# Minibinder design against an Alphatristromavirus structural protein

The target is a viral structural protein from Alphatristromavirus.

Target sequence: MSRTIEKLDKKIEEDVTRILELFHNVSTLECNTDLRCMLKKAKMIVELNKRLDELLFQLAFVYNTVVNSGDSVMRGMIEDIVDMMAQYGVITMTRWEMAVEKTVNYRKRMDRECRGNETRKA

Starting binder sequence: MSEAERRERERQRAIRELQGALRRQHRYLRRLRALARAGSGPGAPTREEIIEARLEIIRLILRLHIVRAEP

Co-folded model of the target and the binder:
Amino acid sequence: MSRTIEKLDKKIEEDVTRILELFHNVSTLECNTDLRCMLKKAKMIVELNKRLDELLFQLAFVYNTVVNSGDSVMRGMIEDIVDMMAQYGVITMTRWEMAVEKTVNYRKRMDRECRGNETRKA
Amino acid sequence: MSEAERRERERQRAIRELQGALRRQHRYLRRLRALARAGSGPGAPTREEIIEARLEIIRLILRLHIVRAEP
């Protein structure tokens, strides 16, 4: 496994671990009316959502690849997982749909840029 | 067997192992969902357990994609 692949694998593991820590801390932190505590909790929620967005984008990228390749088993599994996450309030289906749309738009932009470069160099 | 053939064999083995782990984790998650639907009794999974199980499946999916993309 290359060093680049190994670094990506470590980042995914770190993001998953941090998301679990943040979810636990947010779920158990009781601030009552302490404004300093409420700010701390809000910062944790912001970080949690940012890391979830990053993870969802990666999953949406794989989903797009799976849909385009016709892997119906993997497609169904990803859809089932996302539905469960929405059922328990971790994400919304709108948030997932936006992530999928972002990956489609990203691929269209990359394809256009690569096609333009190849035509100019040919 | 050449070194390149040995590496490819190891890569394919890793893919099969990840696919197996993913199937097992998916069955586990479906069981957790069924238990959660049955009620909030002492045997019901916690929100943390359900979230952890889903994140694990996501991790496995992403790792499988990384290994498949290995040149």
């Amino acid at each position: 496994m290359s060093r680049t692949i190994e670094k990506l694998d470590k980042k995914i593991e770190e993001d998953v671990t941090r998301i679990l820590e943040l979810f636990h801390n947010v779920s158990t932190l009781e601030c009552n009316t302490d404004l300093r505590c409420m700010l701390k909790k809000a910062k944790m929620i912001v970080e949690l959502n940012k890391r979830l967005d990053e993870l969802l984008f990666q999953l949406a990228f794989v989903y797009n690849t799976v849909v385009n390749s016709g892997d119906s088993v993997m497609r169904g599994m990803i859809e089932d997982i996302v539905d469960m996450m929405a059922q328990y309030g971790v994400i919304t289906m709108t948030r997932w749909e936006m992530a999928v749309e972002k990956t489609v738009n990203y691929r269209k932009r990359m394809d256009r840029e690569c096609r333009g470069n190849e035509t100019r160099k040919a | 067997m050449s070194e390149a053939e040995r590496r490819e064999r190891e890569r394919q083995r890793a893919i099969r192992e990840l696919q197996g782990a993913l199937r097992r984790q998916h069955r586990y998650l479906r069981r957790l969902r069924a238990l959660a639907r049955a009620g909030s009794g002492p045997g019901a999974p916690t929100r943390e357990e359900i979230i952890e199980a889903r994140l694990e499946i996501i991790r496995l999916i992403l790792r499988l994609h990384i290994v498949r993309a290995e040149p």

Every structure and every effect on binding described here comes from computation, not measurement.

## Helix packing and the charged rim

The first design pairs Leu22Ala, in binder helix 1, with Leu62Ile, in helix 2. Leu22 rests against target Met74 and Met77, and Leu62 against target Ile12 and Gln58. Predicted affinity rises, and this design becomes the template, the best so far and the base for further mutations. Ala22 only grazes Met77, while Ile62 keeps both partners. The contacts do not explain the gain, and neither mutation can take sole credit.

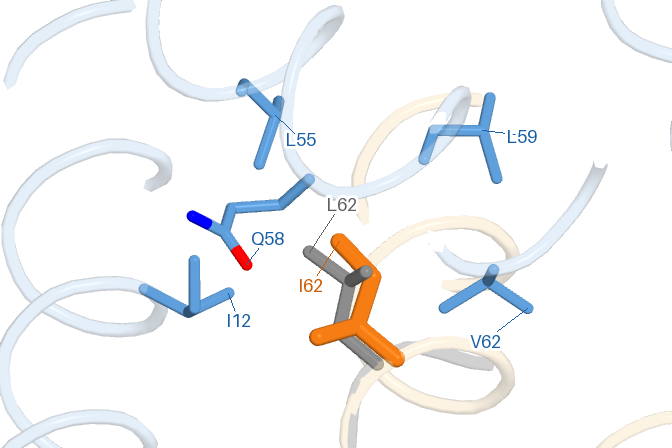
Leu62Ile, with the old side chain in gray, the new one in orange, and target residues including Ile12, Gln58 and Leu59 in blue. These views use one predicted model apiece and draw its polar contacts as dashes; a bond that most other predictions lack is treated as absent in the text.

Arg47Tyr and Arg63Glu replace two helix 2 arginines, the first touching target Phe23 and the second forming a salt bridge with target Asp9. Predicted affinity falls sharply, and the binder cannot be placed reliably. Repulsion between Glu63 and Asp9 is plausible, but Tyr47 may also contribute.

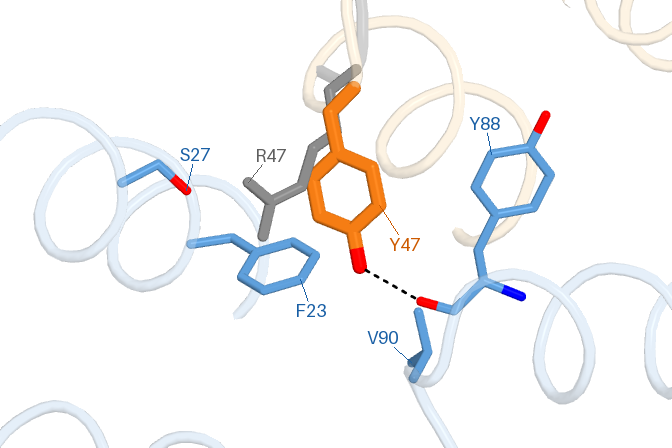
Arg47Tyr beside target Phe23, Ser27, Tyr88 and Val90.

Ile51Ala shortens a helix 2 side chain that lies against target Phe23. Predicted affinity rises, so Ala51 joins the template. The alanine still reaches Phe23, while binder Arg59 gains target Val16 and binder Arg54 loses target Tyr88. The smaller residue may let the helix settle differently.

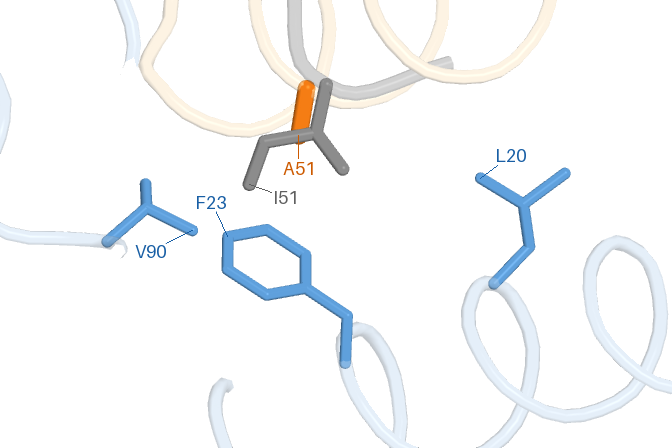
Ile51Ala with target Leu20, Phe23 and Val90.

On helix 1, Arg30His replaces a salt bridge partner of target Asp80. Predicted affinity holds about level, and the template keeps Arg30. His30 hydrogen bonds to Asp80, binder Arg33 loses its own bridge to that residue, and binder Glu70 gains a hydrogen bond to the backbone of target Ser2. These polar exchanges may roughly cancel.

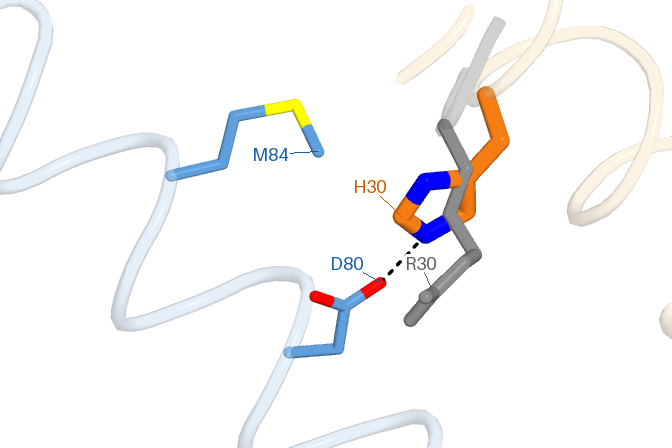
Arg30His near target Asp80 and Met84.

## The hydrophobic center and its flanks

Leu55Phe puts an aromatic ring in the middle of helix 2, where leucine meets target Ile19 and Leu20. Predicted affinity rises, and the mutation is carried forward. The ring keeps both contacts and extends to the target's Leu52 and Leu55, which suggests that it fills this nonpolar surface more completely in the current template.

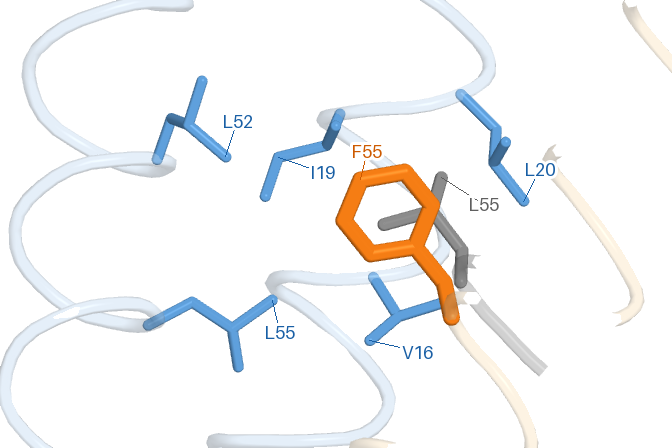
Binder Leu55Phe among target Ile19, Leu20, Leu52 and Leu55.

The next design combines Ala22Gly and Arg68His. Binder Ala22 brushes target Met77, and Arg68, late in helix 2, forms a salt bridge with target Asp71. There is a steep fall in predicted affinity, with no dependable model of the complex. Glycine may destabilize helix 1, and the shorter, mostly neutral histidine is unlikely to preserve the bridge, but the two effects cannot be separated.

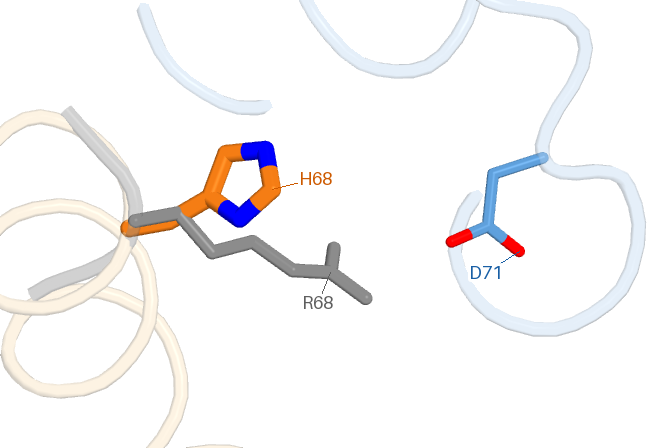
Arg68His near target Asp71, with the variant laid onto the template's pose.

Ile58Leu changes only the branching of a helix 2 side chain nestled among target Leu55, Leu59, Ile81 and Met85. Predicted affinity falls far below the template's, and no convincing bound arrangement emerges. Since the two residues are alike in size and hydrophobicity, the pocket probably depends on isoleucine's shape.

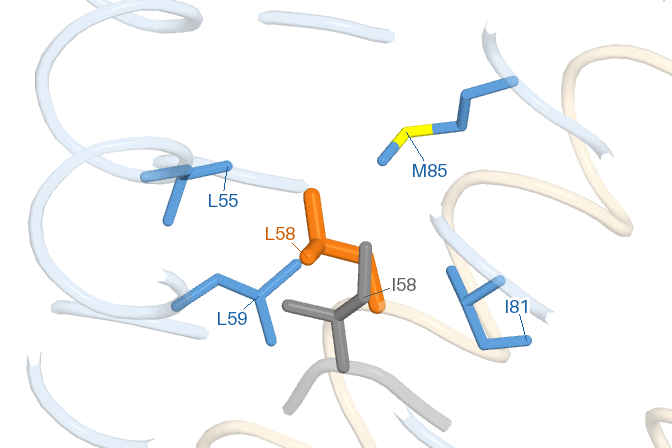
Ile58Leu surrounded by target Leu55, Leu59, Ile81 and Met85.

Gln12Glu and His26Trp both sit in helix 1. Gln12 has no lasting contact with the target, whereas His26 leans on target Met77 and Asp80 and hydrogen bonds to the latter. With this pair, predicted affinity falls. Glu12 stays unengaged, and Trp26 adds target Ile81 but gives up the hydrogen bond. That may be a poor trade, though an effect of the new charge cannot be excluded.

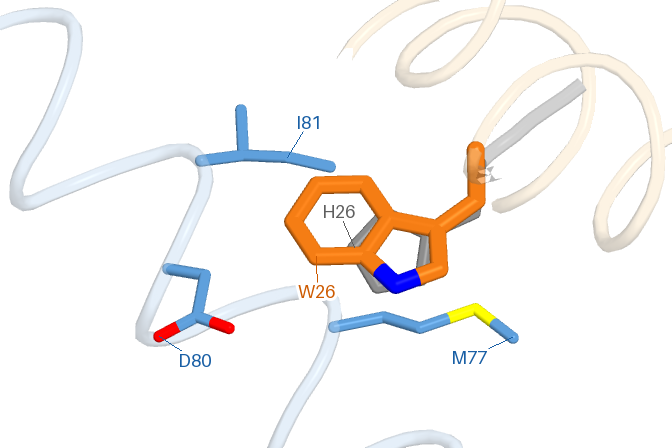
His26Trp against target Met77, Asp80 and Ile81.

## Target Asp9 and the methionine patch

Arg63Leu removes the charge from the binder residue that lies against target Asp9 and forms a salt bridge with it. Predicted affinity falls by a wide margin. Leu63 still touches Asp9 but cannot pair with its charge, and two nearby contacts disappear: binder Ile62 with target Leu59, and binder Ile66 with target Ile5. This template may rely on the bridge to seat that end of helix 2.

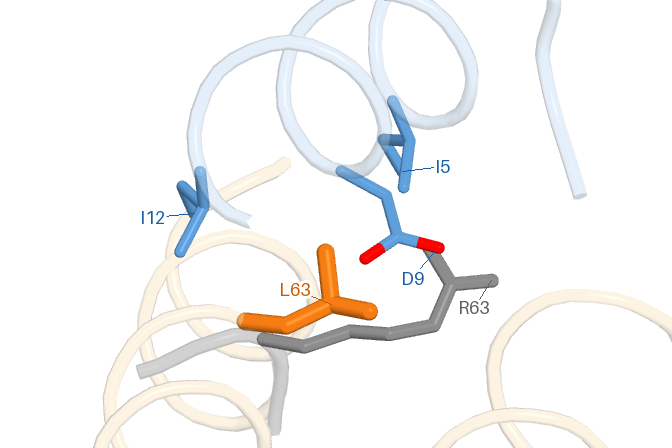
Arg63Leu with target Ile5, Asp9 and Ile12.

Arg54Leu makes the same substitution earlier in helix 2, where the arginine contacts target Met85. Here predicted affinity rises, and Leu54 enters the template. It fits against target Ile81, Met84 and Met85, while binder Phe55 gains target Val90 and binder Ile57 gains target Met77. A nonpolar side chain likely suits this greasy patch better than a charge, which is costly to shield from water.

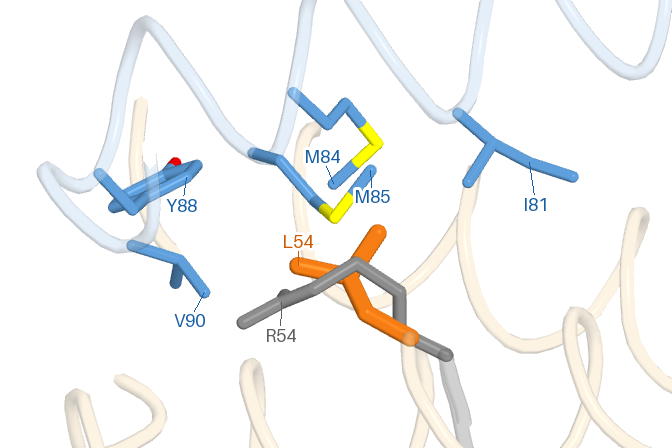
Arg54Leu facing target Ile81, Met84, Met85 and Tyr88.

Arg63Leu is now made in the Leu54 template, where Arg63 still pairs with target Asp9. This time predicted affinity is essentially unchanged, and the template retains arginine. The same bridge and neighboring contacts are lost, but binder Arg59 now forms a salt bridge with Asp9 and binder Val67 picks up target Ile5. These substitutes, perhaps helped by the packing at Leu54, could explain why the mutation is now tolerated.

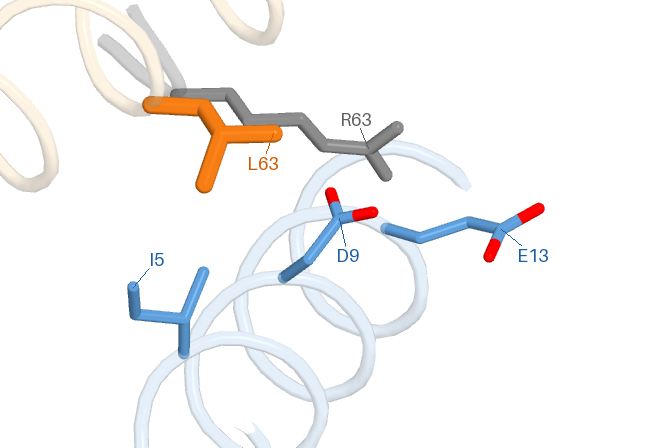
Arg63Leu with target Ile5, Asp9 and Glu13.

## Along the target's Asp80 and Leu20 helices

His26Trp returns, this time with the reversion Ala51Ile. His26 touches target Met77 and hydrogen bonds to target Asp80, and Ala51 touches target Phe23. Predicted affinity hardly moves, and neither mutation is kept. Trp26 again exchanges the hydrogen bond for contact with target Ile81, Ile51 meets target Val90 instead of Phe23, and binder Arg33 and Arg68 lose their salt bridges. Added packing may offset the polar losses, so neither histidine at 26 nor alanine at 51 appears indispensable.

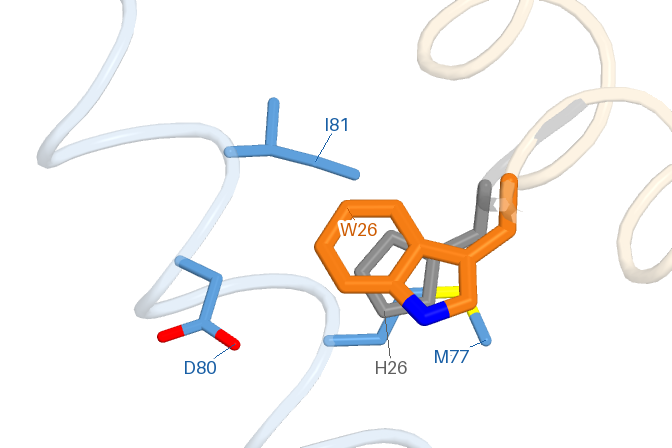
His26Trp alongside target Met77, Asp80 and Ile81.

Phe55Leu takes away the binder ring that spans target Ile19, Leu20, Leu52, Leu55 and Val90. The design roughly matches the template in predicted affinity, and Phe55 stays. The leucine contacts target Val16, Ile19 and Leu20. The ring's earlier advantage seems to depend on context, and may matter less once binder Leu54 packs next door.

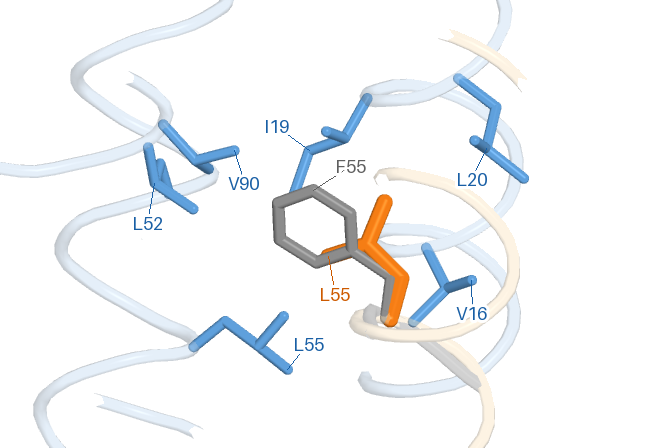
Binder Phe55Leu among target Val16, Ile19, Leu20, Leu52, Leu55 and Val90.

Arg30Tyr and Arg33Met replace two helix 1 arginines. Arg30 only skims target Asp80, while Arg33 forms a salt bridge with it and lies on target Met84. Predicted affinity falls. Tyr30 finds no stable partner, and Met33 contacts target Met84 and Tyr88. The new packing probably fails to repay the loss of positive charge around Asp80, although either mutation could be responsible.

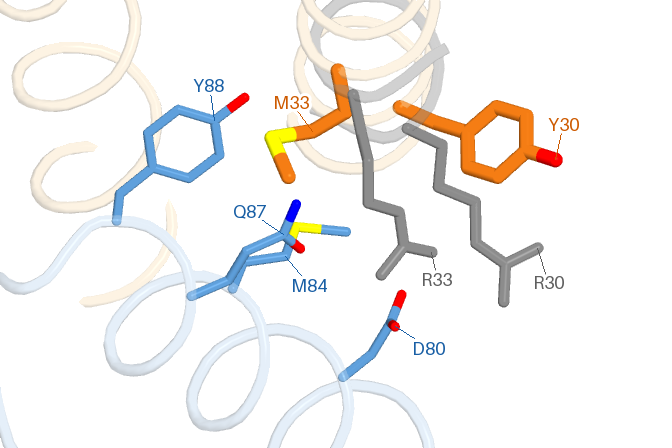
Arg30Tyr and Arg33Met near target Asp80, Met84, Gln87 and Tyr88.

## The methionine patch and the target's N-terminus

Leu54Ile moves the branch point of the binder side chain that covers target Ile81, Met84 and Met85. Predicted affinity stays about the same, leaving the template as it is. Ile54 holds both methionines but not Ile81, so this site seems less particular about shape than the pocket around binder Ile58.

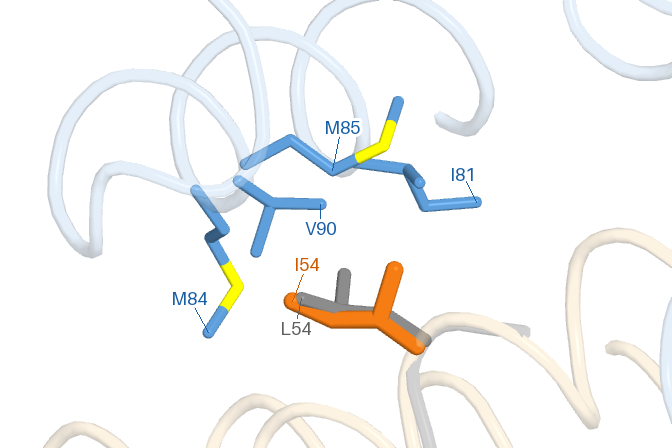
Leu54Ile with target Ile81, Met84, Met85 and Val90.

Arg7Tyr alters a residue early in helix 1 that has no consistent target contact. There is no real change in predicted affinity, and the mutation is not adopted. Tyr7 makes only a glancing contact with target Met1, probably too little to matter.

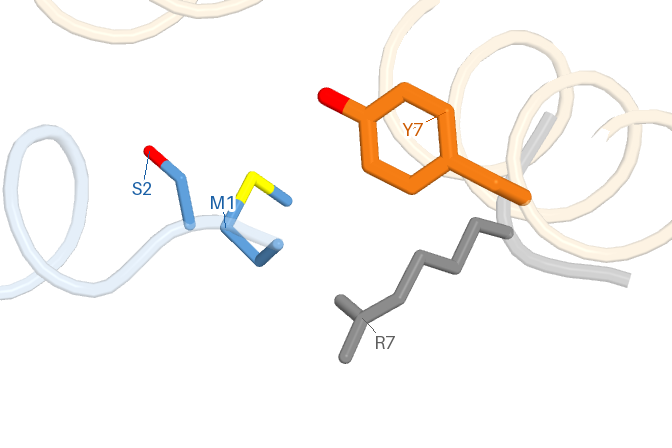
Arg7Tyr near target Met1 and Ser2.

Leu54Met places a longer, flexible side chain where binder Leu54 meets target Ile81, Met84 and Met85. Predicted affinity remains comparable, and Leu54 is retained. Met54 keeps the two methionines and swaps Ile81 for target Tyr88, consistent with a patch that accepts several medium-sized nonpolar residues.

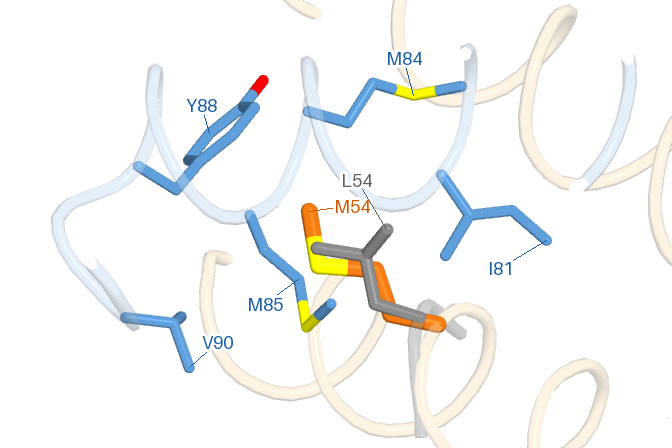
Leu54Met with target Ile81, Met84, Met85 and Tyr88.

## The whole interface

The best design carries Leu22Ala, Ile51Ala, Arg54Leu, Leu55Phe and Leu62Ile. Its predicted affinity is far above that of the starting binder, and its interface is modelled with confidence.

Final binder sequence: MSEAERRERERQRAIRELQGAARRQHRYLRRLRALARAGSGPGAPTREEIAEALFEIIRLIIRLHIVRAEP

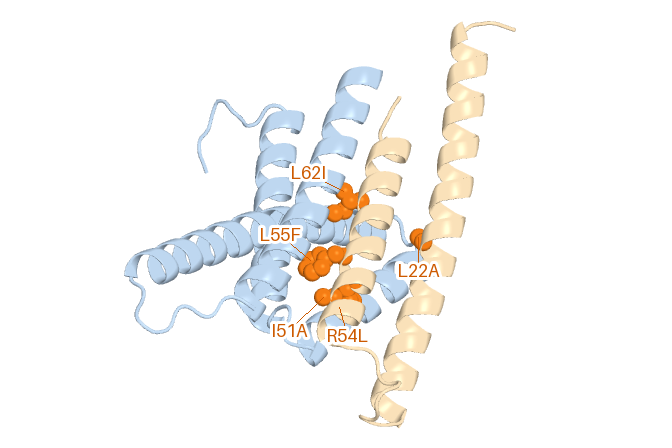
The final complex, with the target in pale blue, the binder in pale orange, and side chains that differ from the start as orange spheres.

The predictions favor a hydrophobic face on binder helix 2, centered on isoleucine at 58 and continued by Ile57, Ile61, Ile62 and Ile66. At 54, leucine outperforms arginine against the target's methionines, and isoleucine or methionine serves about as well as leucine. Alanine at 51 and phenylalanine at 55 each help when introduced, but later reversions suggest that these are softer preferences.

Around this core, the predictions favor partners for the target's acidic residues: binder His26 and Arg33 for Asp80, Arg68 for Asp71, and Arg63, or possibly Arg59, for Asp9. Only the Arg63 bridge is probed by mutating one of these residues alone, and its importance varies with the template. The clearest mutation to avoid is Ile58Leu. Leaving target Asp9 or Asp80 without a positive partner also looks unfavorable, as do the combinations of Arg47Tyr with Arg63Glu, Ala22Gly with Arg68His, and Gln12Glu with His26Trp.